# Designing a minibinder against the helical face of FliT

A long, largely hydrophobic surface bordered by charged residues poses a double problem: a binder must fit nonpolar side chains between the target's helices while leaving nearby polar groups with partners or access to water. Here that surface belonged to the flagellar protein FliT from Castellaniella sp. All structures and binding outcomes described here came from computation, and none was measured.

Target sequence: MNSPTHASAPSSPIPEARTLLQYQNIALLSGKMLSLARTYQWDDLLGVYGHYAEAVHDLKDLPSTAPANQHQTRRLLHRTLEHDARLRALLNPEIARLGHLLGHDRRKKSLLRQYGAPQPTPLA

Starting binder, 87 residues: MLEKKAKKLRKKIKKAKSRKELNKLVDELHEVRKKIKKKLDKEYEKFKKKNPKNDAALIARRMKYIVDIVYGAEEGVEILQGYFRFD

The binder's third helix lay along the site, with its second helix contributing at the edge. Each round mutated the running best and was judged against it.

## Along the third helix to the tail

Round 1, V26→P/Y65→K, ranked lower than the starting design. Binder K65 kept the tyrosine's contact with target L46 and added a salt bridge to target D43, but binder D27 lost its salt bridge to target K60, and binder H30 left target H57. Proline may have disturbed the second helix, though its effect was not separable from losing the aromatic ring.

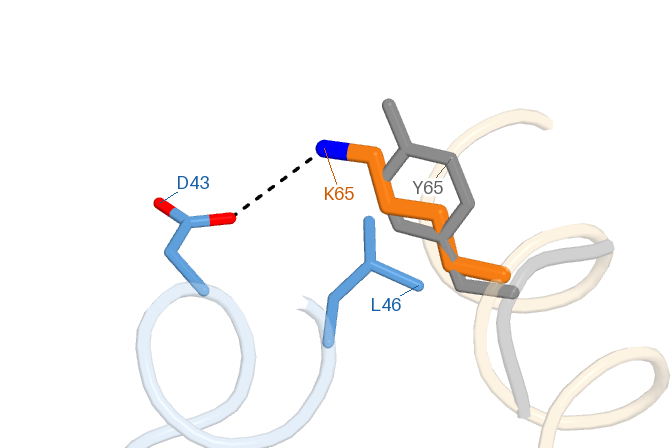
Y65→K beside target D43 and L46, with the old side chain gray, the new one orange and target residues blue. In every panel, a dashed line is a polar contact in that particular model; the text goes by what most predictions agree on, which may be fewer bonds.

In round 2, K64→Q/I69→L left the ranking essentially unchanged and was not kept. Binder Q64 reached target L111. At position 69, leucine still met target L45 and Y49 but exchanged L46 for L87 and L91, suggesting that this hydrophobic patch accepted either aliphatic shape.

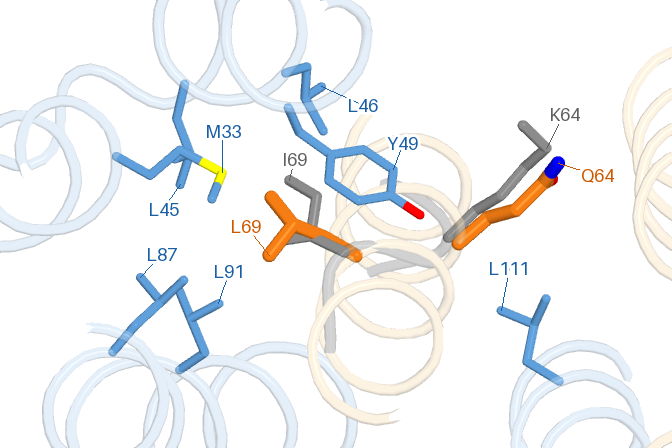
I69→L and K64→Q with target L45, L46, Y49, L87, L91 and L111.

Round 3 tried V67→F/F84→Y, a predicted loss. Binder F67 stayed against target I95 but lacked valine's contact with target Y115, while binder Y84 met target T73, R74 and L77 just as phenylalanine had. Extra bulk at 67 or a poorly accommodated hydroxyl at 84 could have been responsible; the contacts did not settle which.

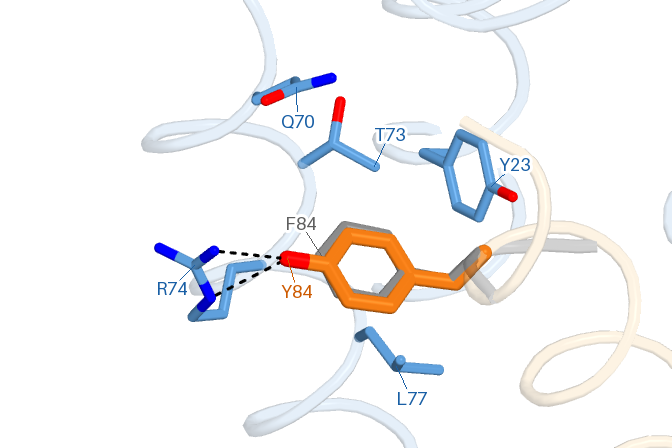
F84→Y near target T73, R74 and L77.

G76→A/D87→S, in round 4, outperformed the starting design in silico and became the running best. Where glycine had only grazed target Y52 and V56, alanine rested a methyl group against both, and alanine also generally favors a helix. Binder S87 gave up aspartate's hydrogen bonds to target S64 and T65, but still touched T65 and hydrogen-bonded to target Q70. Filling the gap at 76 was a plausible explanation, although neither mutation was tested alone.

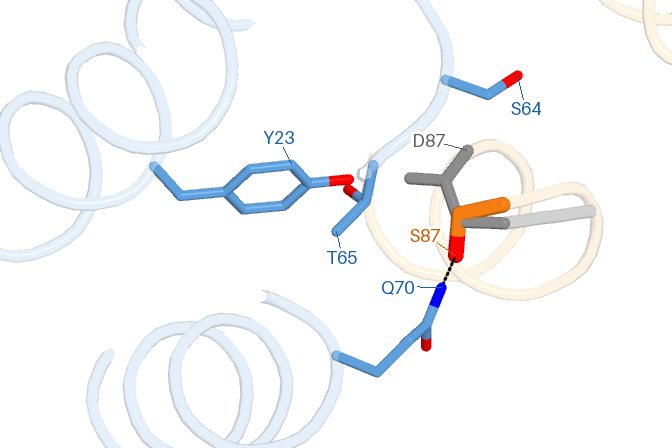
D87→S beside target S64, T65 and Q70.

## The hydrophobic stripe and its charged borders

Round 5, I59→D/I66→L, ranked level with the new running best and was set aside. Binder D59 retained target L98 and L102 but lost L101, and binder L66 retained target W42, E94 and I95 but lost L91. A hydrogen bond from binder N51 to target R107 may have offset the thinner packing.

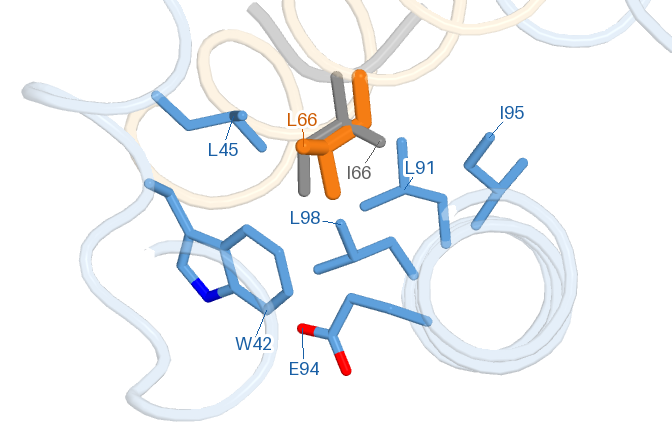
I66→L among target W42, L91, E94 and I95.

With A57→V/V77→K, round 6 brought no appreciable predicted change, so the running best stood. Position 57 had no consistent target partner either way. Binder K77 kept valine's contact with target L81, lost target D84 and approached the like charge of target R88. Binder E74 formed a salt bridge to that arginine, perhaps compensating.

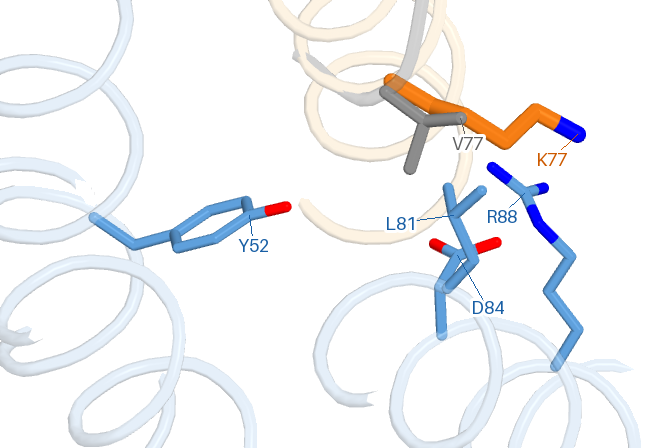
V77→K near target L81, D84 and R88.

Round 7 paired M63→L/G82→A, which ranked about the same and was not adopted. Methionine had lain against target L98 and G99, whereas leucine lay against target I95 and L98, apparently an even trade. Position 82 made no lasting contact with the target as either glycine or alanine.

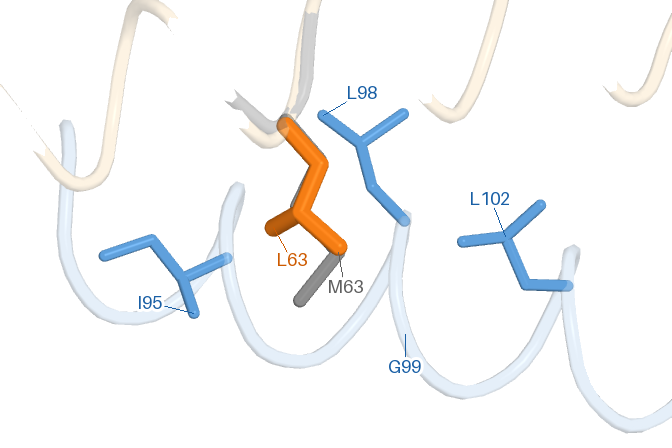
M63→L with target I95, L98, G99 and L102.

In round 8, M63→L/V70→R also came out level, leaving the running best in place. Leucine repeated its contacts. Binder R70 preserved valine's packing with target L91 and I95, reached target R88 and hydrogen-bonded to target N92. Arginine's aliphatic stem probably stood in for valine, but the added contacts yielded no predicted gain.

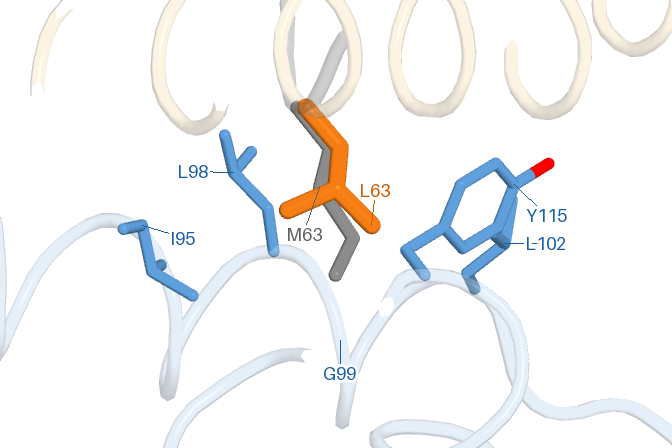
M63→L amid target I95, L98, G99, L102 and Y115.

R62→H/Y65→F underperformed in silico in round 9. Binder H62 remained against target W42 and L98, removed a like-charge pairing with target R97 and hydrogen-bonded to target E94, while binder F65 still met target L46. These seemingly favorable contacts did not explain the loss. Both rounds that replaced binder Y65 ranked lower, although each included another mutation.

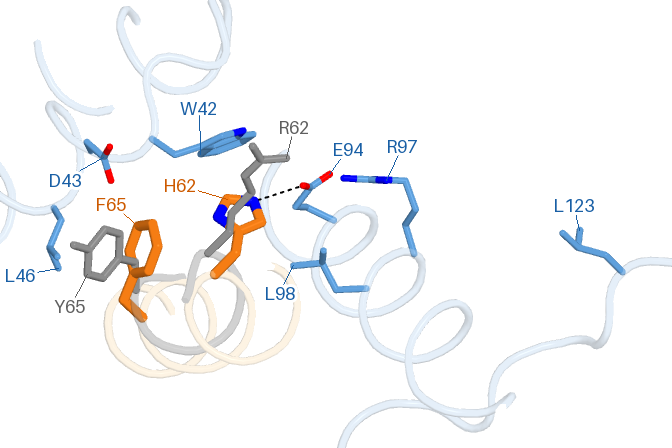
R62→H and Y65→F near target W42, L46, E94, R97 and L98.

Round 10, R61→N/F84→I, made little difference to the ranking and was not carried forward. Binder N61 lost arginine's salt bridge to target D43, and binder I84 kept target T73 and L77 while releasing R74. Neither that salt bridge nor an aromatic ring at 84 appeared essential.

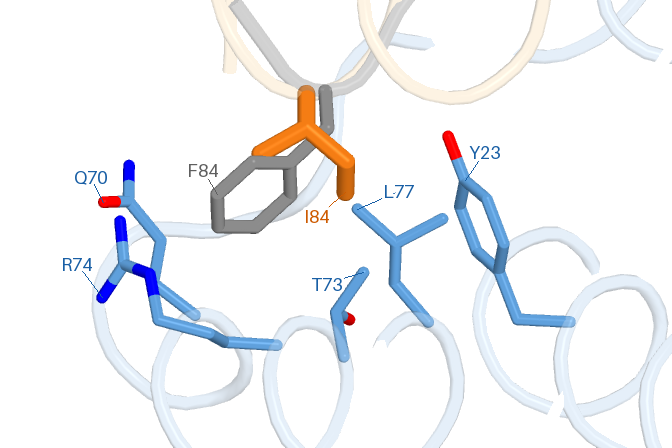
F84→I beside target T73, R74 and L77.

## The central groove and its flanks

Round 11 introduced I69→F/I79→Y and ranked far lower. Binder F69 kept target Y49 and L91 but moved from L45 and L46 toward M33 and L87; position 79 still touched target V56. Binder I66 lost target W42, and binder V67 and V70 both lost target I95. Given that leucine had been tolerated at 69, the larger ring may have levered this stretch of helix out of place, though Y79 could have contributed.

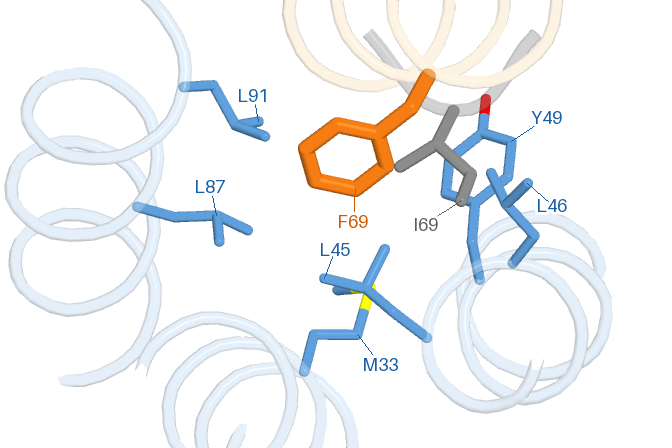
I69→F among target M33, L45, L46, Y49, L87 and L91.

In round 12, R19→A/M63→E gave a predicted loss. Alanine erased the hydrogen bonds from binder R19 to target S64 and to the backbone of target L59 and L62. Binder E63 touched only target L98, bringing a negative charge to a mostly nonpolar patch. Either the missing anchor or the cost of desolvating that charge could account for the result.

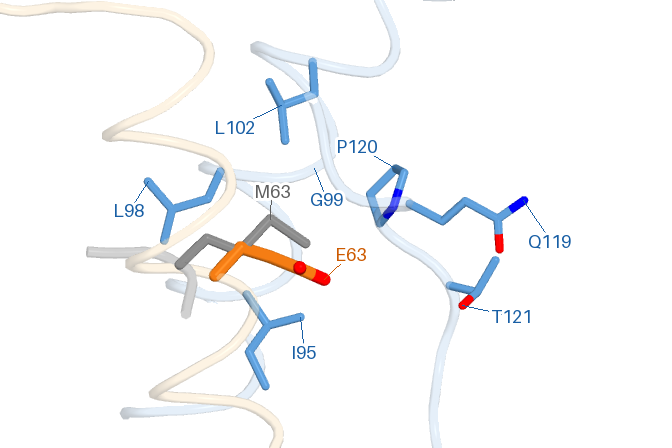
M63→E near target I95, L98, G99 and L102.

A73→G/V77→I, in round 13, roughly tied with the running best and did not replace it. Glycine, like alanine, only brushed target Y49 and D84, and isoleucine reproduced valine's contacts with target L81 and D84. These modest size changes seemed easily absorbed.

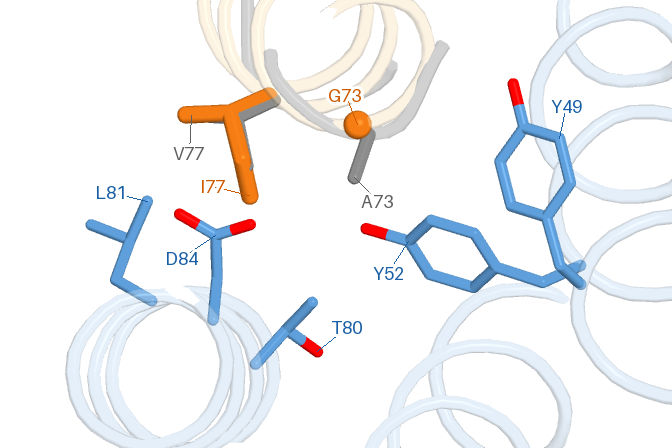
V77→I and A73→G with target Y49, L81 and D84.

Round 14, L80→V/Y83→H, ranked lower. Binder V80 kept target I26, V56 and L77 and added Y23 and L59. Binder H83 left target K60 but hydrogen-bonded to target Y23 and the backbone of target L62 and P63, while binder R19 shifted a backbone hydrogen bond from target L59 to K60. The smaller side chains may have buried less nonpolar surface despite having more neighbors.

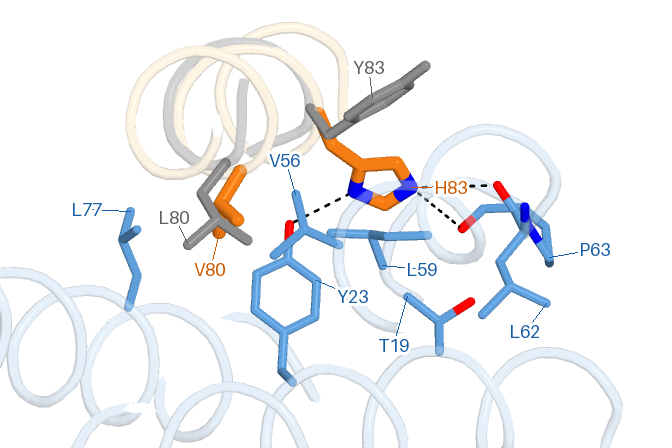
L80→V and Y83→H near target Y23, V56, L59, L62, P63 and L77.

For round 15, I59→V/A73→Y produced a large predicted loss. Binder V59 met target L98, L101 and L102, as isoleucine had. Binder Y73 pressed against target Y52, D84 and L87 and hydrogen-bonded to the D84 backbone, while binder I69 lost target L91. Since even aspartate had been tolerated at 59, crowding at 73 was the likelier cause.

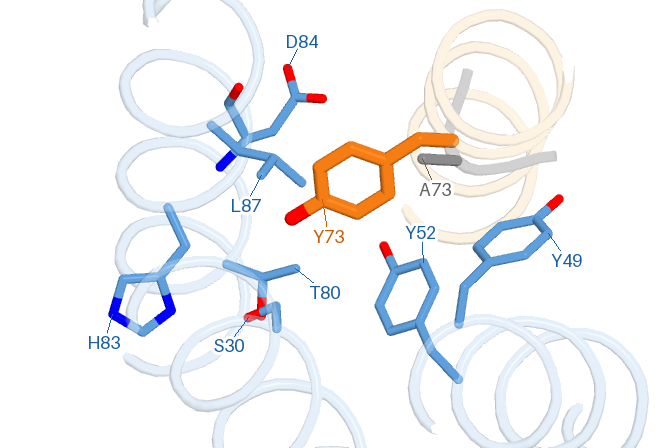
A73→Y among target Y49, Y52, D84 and L87.

Round 16, M63→Q/D68→F, ranked higher and became the running best. Binder Q63 packed against target I95 and L98 and hydrogen-bonded to the I95 backbone, something a neutral amide can do without burying a charge. Binder F68 settled against target Y49, which aspartate had scarcely reached. On the second helix, binder V26 met target H57, and binder H30 and R33 gained hydrogen bonds to target E54 and Y49, respectively. Binder I59, I66 and I69 each shed some packing, and the predicted gain could not be assigned to either mutation alone.

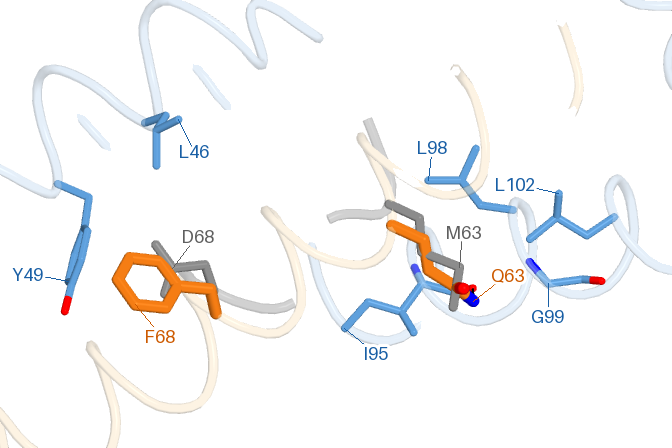
M63→Q and D68→F with target Y49, I95, L98 and G99.

## The interface as a whole

The best design carried G76→A/D87→S from round 4 and M63→Q/D68→F from round 16. It outperformed the start in silico, and its interface was predicted with confidence.

Final binder: MLEKKAKKLRKKIKKAKSRKELNKLVDELHEVRKKIKKKLDKEYEKFKKKNPKNDAALIARRQKYIVFIVYGAEEAVEILQGYFRFS

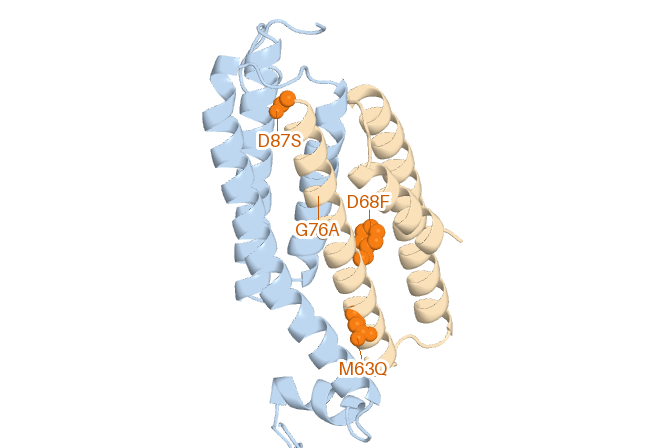
The final complex, with the target pale blue, the binder pale orange and side chains that differ from the start as orange spheres.

The predictions favored a continuous nonpolar stripe on the binder's third helix. Binder I66, V67, I69 and V70 covered the region around target W42, L45, L91 and I95, while binder V77, L80, Y83 and F84 extended the stripe across target L81, V56, L59 and L77. Similar-sized aliphatic residues were tolerated at 66, 69 and 77, and a small residue suited 73. At the edges, the favored designs retained binder Y65 against target L46, and binder R19 and D27 as polar anchors around target H57 to S64.

The predicted gains came in pairs: alanine at 76 with serine at 87, and a neutral hydrogen-bond donor at 63 with an aromatic ring at 68. Although no mutation was isolated, the predictions argued most strongly against bulky aromatics at 69 and 73, and more tentatively against proline in the second helix, negative charge at 63, a large ring at 67 and smaller side chains at 80 and 83.